Side-chain changes in a minibinder against bacterial dihydrofolate reductase

The starting design is a helical minibinder of 73 residues, modelled against bacterial dihydrofolate reductase, an enzyme of folate metabolism.

Target sequence: MSEIILIAAIAQTNGVIGDRGKLPWSIPEDLKRFRQLTLNHTVIMGRKTWEFDLQKRPLNQRTNVIVSSQSLTSNLPNVEFVRSLSEAFDRSDEKLFVMGGASIYRQALEFVDRMELTIVEGDYNGDVYFLEWRDRLDEFQLVRSEQRNGYRFETYCR

Starting design: DLLDRLYEAVKQGKDEDEIMKAFSEIAKESGKKEFLEAFEKFKKFVRKHVKDEERRNDLLDLFEDAYFYIFLR

The binder's fourth helix supplies much of the interface, setting F68 against target L59 and M99, and Y69 among target L23, D30, L31 and F34. Its second helix lies along target S26, P28, L31 and K32, while its third reaches target F52 and R57. Binder E16, D17, E64 and D65 form salt bridges with the target's basic residues. All structures and binding outcomes described here are computer predictions, not measurements.

1. Consider E16R with D61N. Relative to the starting design, predicted affinity is lowered. Binder E16 had a salt bridge with target R35, and D61 hydrogen-bonded to target N60 and Q61. The variant cannot be placed with confidence, so its contacts are unknown. Repulsion between the new arginine and R35 is plausible, but neither change is tested alone, and both are dropped.

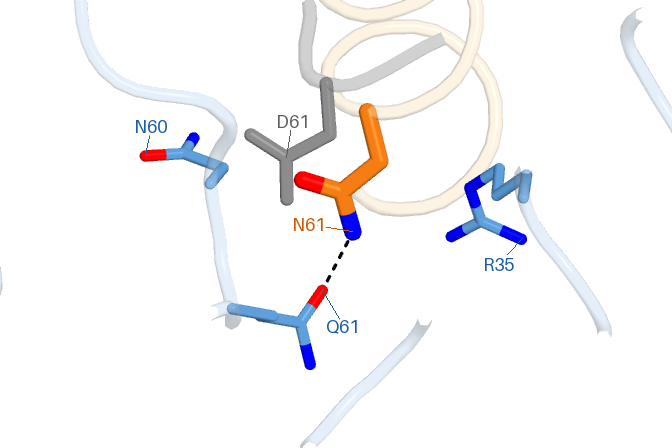
The D61N change near target R35, N60 and Q61, with the old side chain in gray, the new one in orange and target residues in blue. Throughout, dashed lines are the polar contacts of just the one model drawn; some don't hold up in repeat predictions, and the text doesn't count them.

2. The variant carrying L36V and F71L is predicted to have reduced affinity. Binder L36 only grazed target Q55, while F71 rested against target K22. Both replacements are smaller and may leave gaps, but without a reliable modelled pose the cause stays open. The starting design is kept.

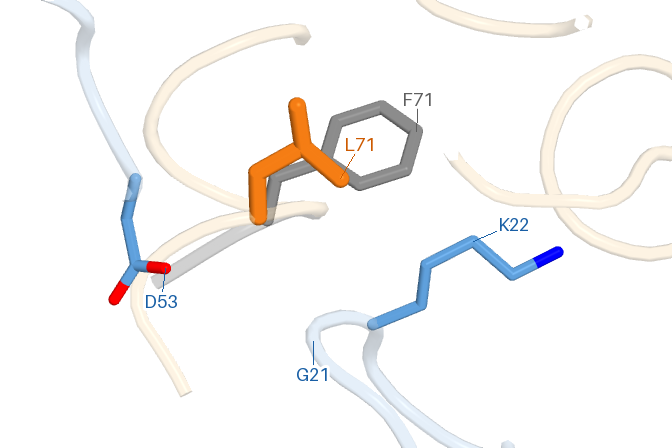
The F71L change, with target G21, K22 and D53.

3. In the presence of E64I, predicted binding appears greatly enhanced. Isoleucine gives up the glutamate's salt bridge with target R57 but still lies against that residue. Binder L36, D61 and D65 gain packing on target L54, N60 and L59 respectively, although D61 loses its hydrogen bond to target Q61. A nonpolar side chain, cheaper to bury than a charge, may let the helix settle closer. This becomes the best design so far.

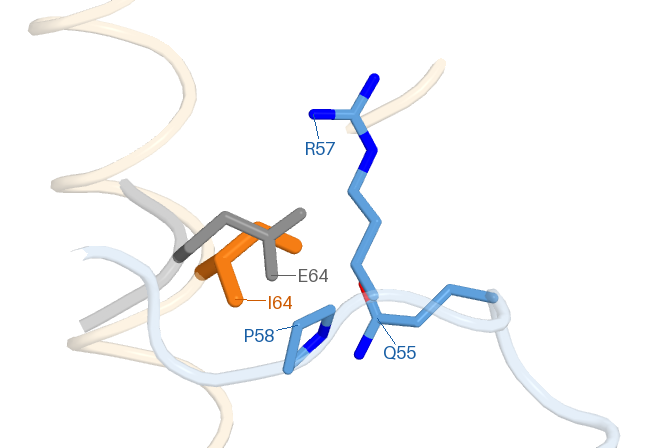
The E64I change, with target Q55, R57 and P58.

4. Adding K32R and L72A should make binding tighter, according to the model. Binder K32 paired with target E51; arginine instead pairs with and lies against target D53, and hydrogen-bonds to the backbones of G21 and D53. Alanine surrenders L72's packing and backbone hydrogen bond with target T49. Binder F68 gains contact with target F34 and M99, while some packing by binder L36, I64 and D65 lapses. The credit cannot be divided, and both changes are carried forward.

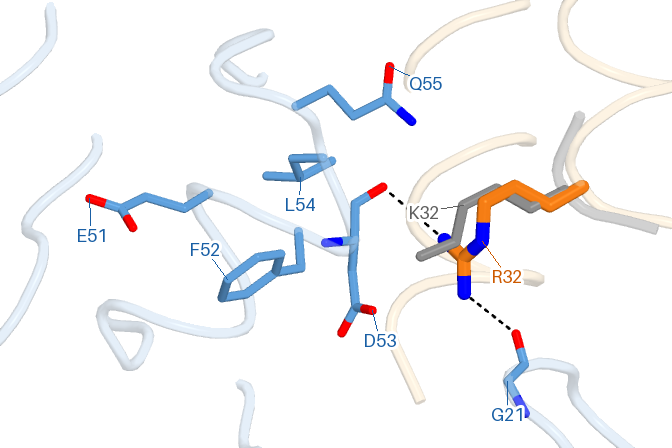
The K32R change, with target G21 and E51 through Q55.

5. Y67K leaves the design a much weaker binder in the prediction. The tyrosine covered target D53 and L54 and hydrogen-bonded to the D53 backbone; lysine offers only a hydrogen bond to target Q55. Losing nonpolar cover over L54 is a likely cost, and the change is discarded.

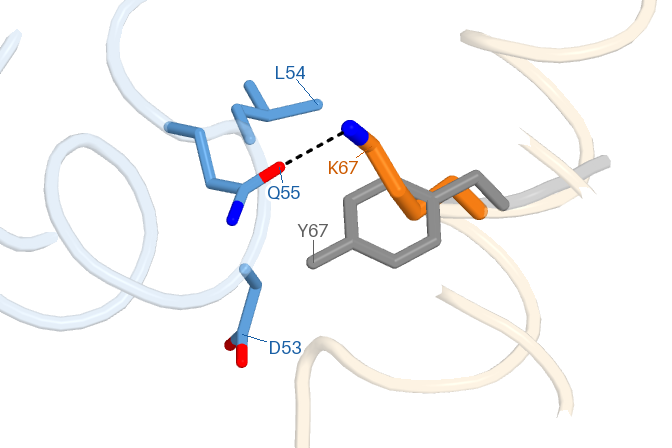
The Y67K change, with target D53, L54 and Q55.

6. With Y67L, binding to the target rises, per the model. Leucine also forfeits the tyrosine's contacts with target D53, but stays against L54. Binder E40 gains a salt bridge with target R57, I64 returns to that arginine, and F68 reaches target T49. Read alongside the lysine, this suggests that position 67 needs hydrophobic contact more than a hydrogen bond. The leucine joins the best design so far.

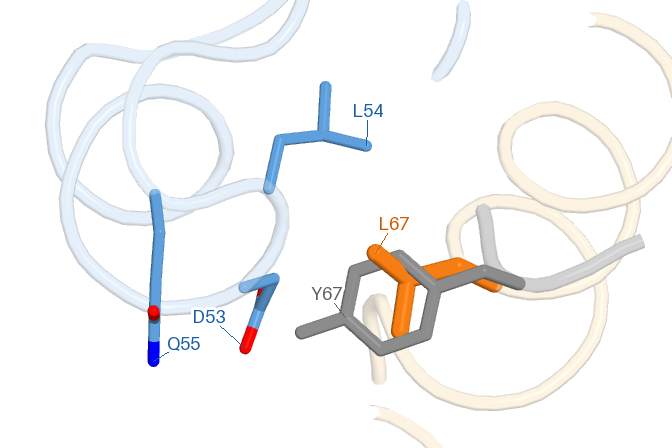
The Y67L change, with target D53, L54 and Q55.

7. Consider M20I together with S24V. Against the best design so far, predicted affinity is raised. Isoleucine keeps methionine's contacts with target L31 and K32 and exchanges R35 for P28. Valine sits against target S26 and P28, which serine only skimmed. These compact, branched side chains probably suit the nonpolar proline ring, though their separate effects are unknown. Both are retained.

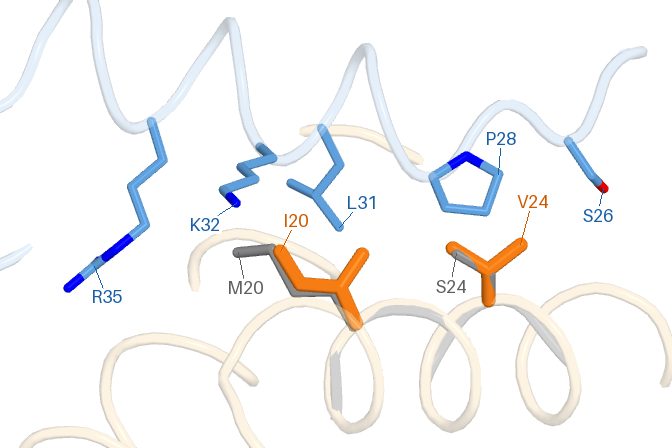
The M20I and S24V changes, with target S26, P28, L31, K32 and R35.

8. The D65W and R73I variant has reduced affinity in the model. Tryptophan spreads across target L31, F34, R35, L59, R62 and M99, but sacrifices the aspartate's salt bridges with R35 and R62. Isoleucine keeps R73's contacts along target G18 and G21 to L23, adding I17. Binder L67 and F68 lose packing on target L54 and F34 respectively. Lost charge pairing or crowding could be responsible, but the changes are not separated, and neither is kept.

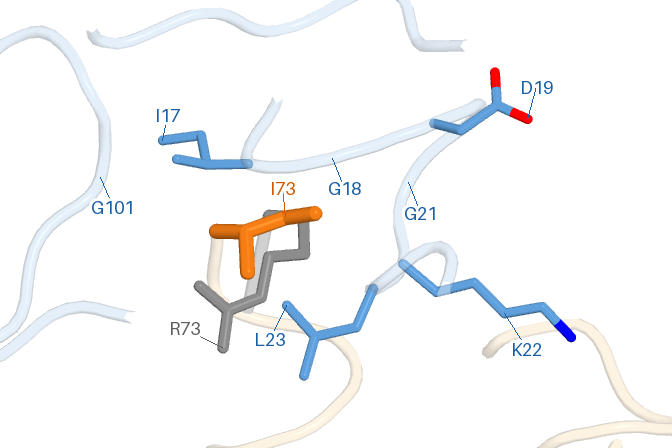
The R73I change, with target I17, G18, G21, K22 and L23.

9. In the presence of L36K, modelled binding appears sharply diminished. Leucine and lysine alike only brush target Q55 and R57, so the contacts do not explain the loss. A positive charge near R57 may be unfavorable, or the leucine may support the binder's own fold. L36 stays.

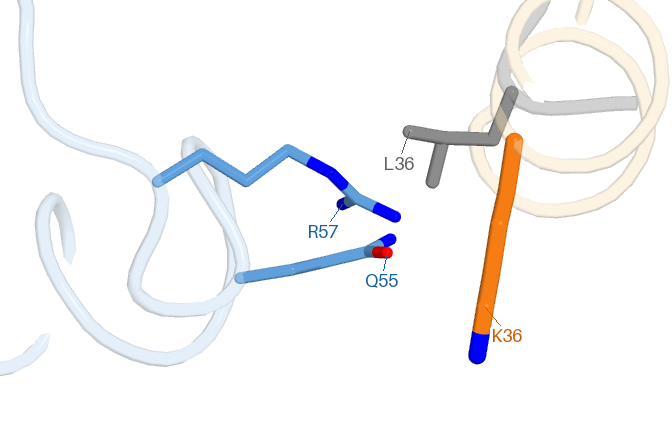
The L36K change, with target Q55 and R57.

10. Adding A66F is expected to make binding much weaker. Phenylalanine presses on target L31, which alanine hardly reached, but the second helix loses contact: binder D17 no longer lies against target K32, and binder K21 and V24 leave target P28. The ring seems to wedge that helix away, and alanine is retained.

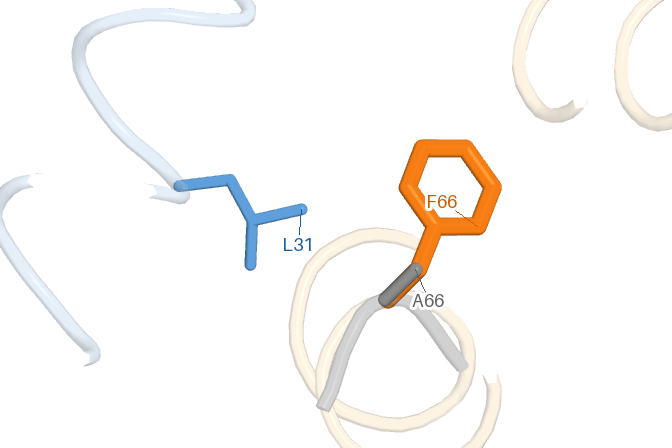
The A66F change, with target L31.

11. F39Y with R73H leaves the design about as good a binder in the prediction. Either aromatic residue at position 39 makes only glancing contact with target R57. Histidine keeps R73's contact with target L23 and trades those with G18, G21 and K22 for a hydrogen bond to the I17 backbone. Both positions may be tolerant, unless the effects cancel. Neither change is adopted.

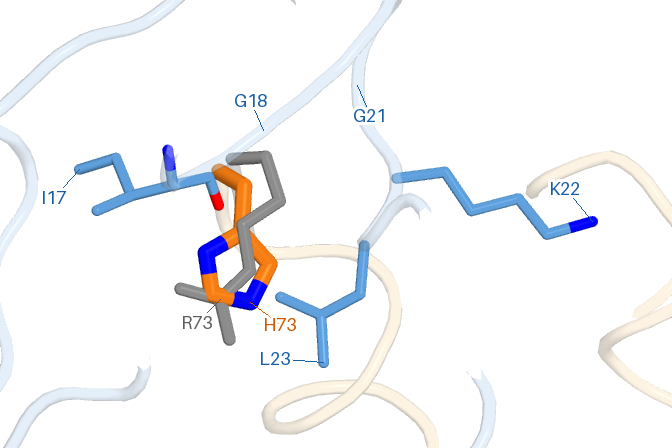
The R73H change, with target I17, G18, G21, K22 and L23.

12. With Y69K, binding drops steeply, per the model. The tyrosine nestled among target L23, D30, L31 and F34 and hydrogen-bonded to D30. Lysine forms a salt bridge with D30 and still meets L31 and F34, but loses L23, while binder F68 slips from target L59. A charge pair apparently cannot replace a ring that fills this largely nonpolar pocket, so Y69 remains.

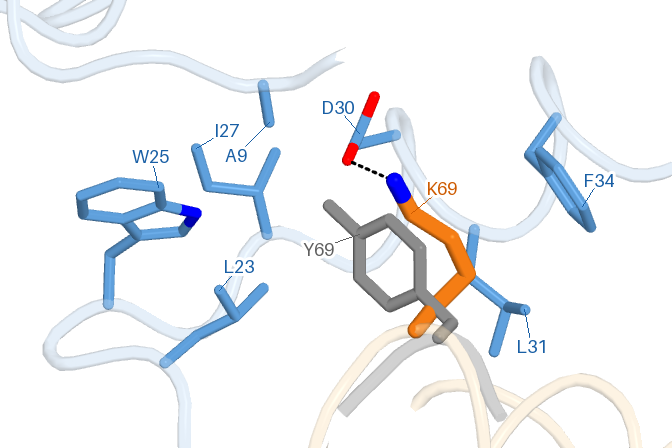
The Y69K change, with target L23, D30, L31 and F34 among the surrounding residues.

13. Consider A66L. Compared with the best design so far, predicted affinity is greatly lowered. Like phenylalanine, leucine gains contact with target L31 while binder D17 loses its packing on target K32. The repetition suggests that there is little room here, even for a hydrophobic side chain, and the change is set aside.

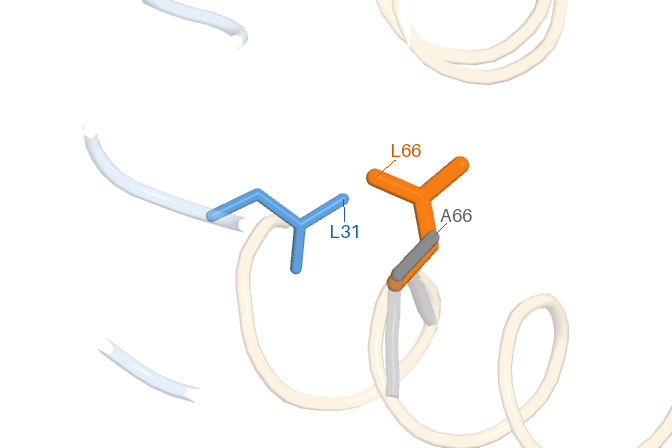
The A66L change, with target L31.

14. The variant combining A66D and A72S is computed to have far lower affinity. Binder A66 lay at the edge of target L31, and A72 against target D53. No dependable pose emerges to show what replaces these contacts. Forcing a charge into the tight space beside L31 could be costly, but the serine may also contribute. Both alanines stay.

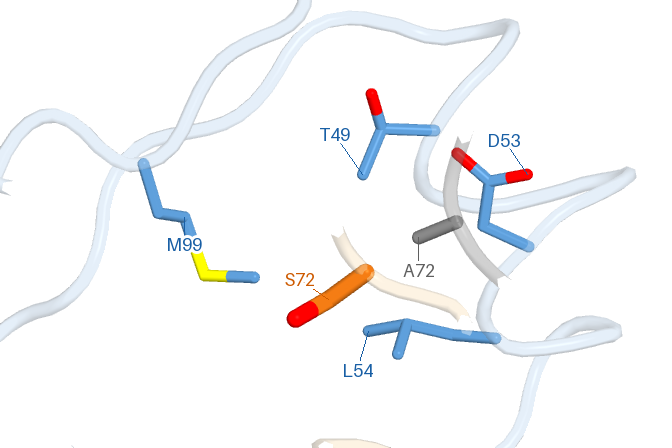
The A72S change, with target T49, D53, L54 and M99.

15. In the presence of S30Y, predicted binding appears essentially unaffected. This binder loop residue hydrogen-bonds to target K22 through its backbone, which either amino acid can supply. The ring adds no target contact of its own, and serine is kept.

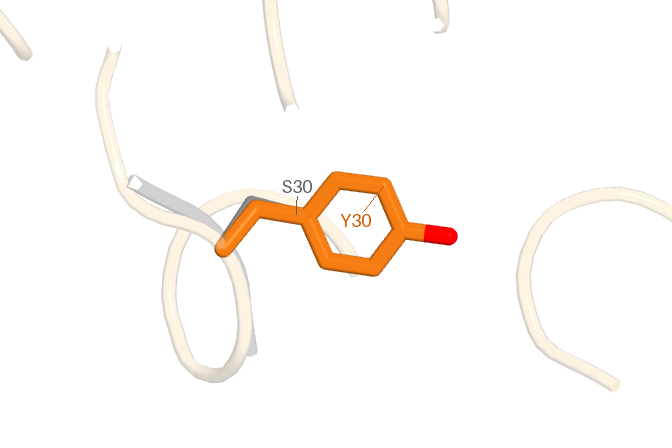
The S30Y change, with no target residue close enough to be drawn.

16. Adding R32I should make little difference to binding, by the model's estimate. Isoleucine rests against target D53 but lacks the arginine's salt bridge with it, its hydrogen bond to the target G21 backbone and its contact with F52. Those interactions therefore seem dispensable, though the arginine stays.

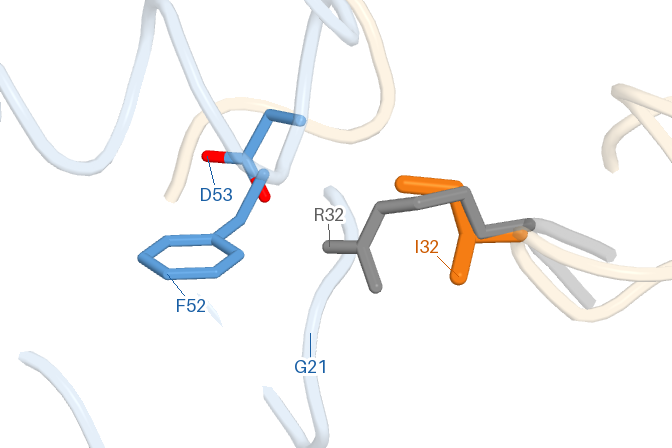
The R32I change, with target G21, F52 and D53.

17. R32D leaves the design a far weaker predicted binder. Aspartate loses the arginine's contacts with target G21, F52 and D53 and forms no lasting ones of its own. Since isoleucine is tolerated, the missing positive charge is unlikely to be the cause; a short acidic side chain near target D53 probably brings repulsion without useful packing. The change is not kept.

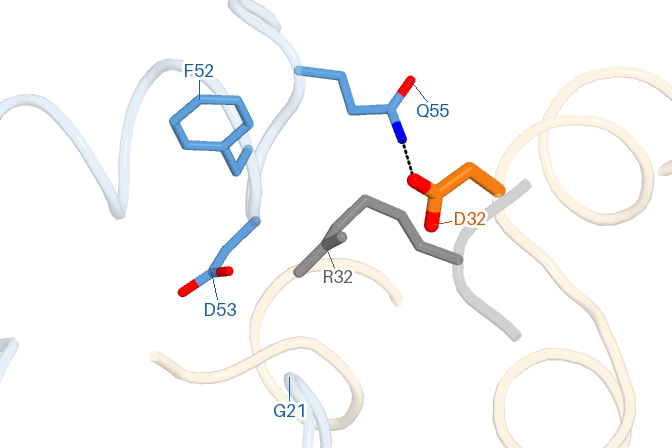
The R32D change, with target G21, F52, D53 and Q55.

The best design overall is design 7, which carries M20I, S24V, K32R, E64I, Y67L and L72A. Its interface is modelled with confidence, and its predicted binding is far better than that of the starting design.

Final design: DLLDRLYEAVKQGKDEDEIIKAFVEIAKESGRKEFLEAFEKFKKFVRKHVKDEERRNDLLDLFIDALFYIFAR

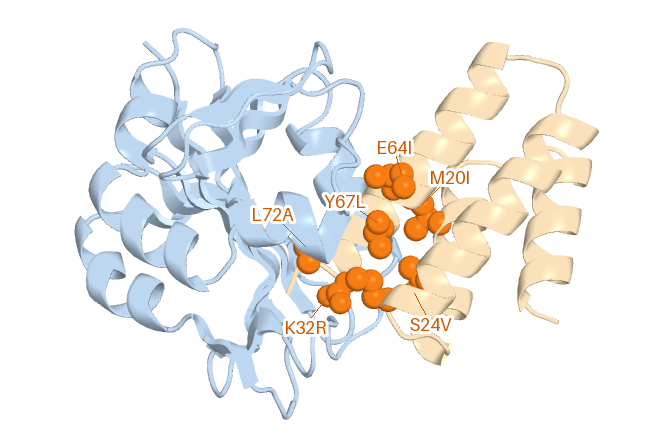
The whole final complex, with the target in pale blue, the binder in pale orange and the side chains that differ from the start as orange spheres.

Against this target, the predictions favor a well-fitted hydrophobic face on the binder's fourth helix. They favor tyrosine at position 69, filling the pocket by target L23, L31 and F34 while hydrogen-bonding to D30, with leucine at 67 on target L54 and isoleucine at 64 beside target R57. Binder F68, never varied, lies against target F34, T49, L54, L59 and M99. On the second helix, isoleucine at 20 and valine at 24 are favored as a pair over target P28.

Around this core, the best model keeps binder E16, D17, E40 and D65 paired with target R35, K32, R57 and R62, although none of these acidic residues is tested alone. Position 32 accepts arginine or isoleucine, and position 30 accepts serine or tyrosine. The predictions favor keeping alanine at 66 and leucine at 36, and avoiding bulk at 66, aspartate at 32, and lysine at 36, 67 or 69. Throughout, they reward side chains that fit without displacing their neighbors, and an added contact or salt bridge is no assurance of a gain.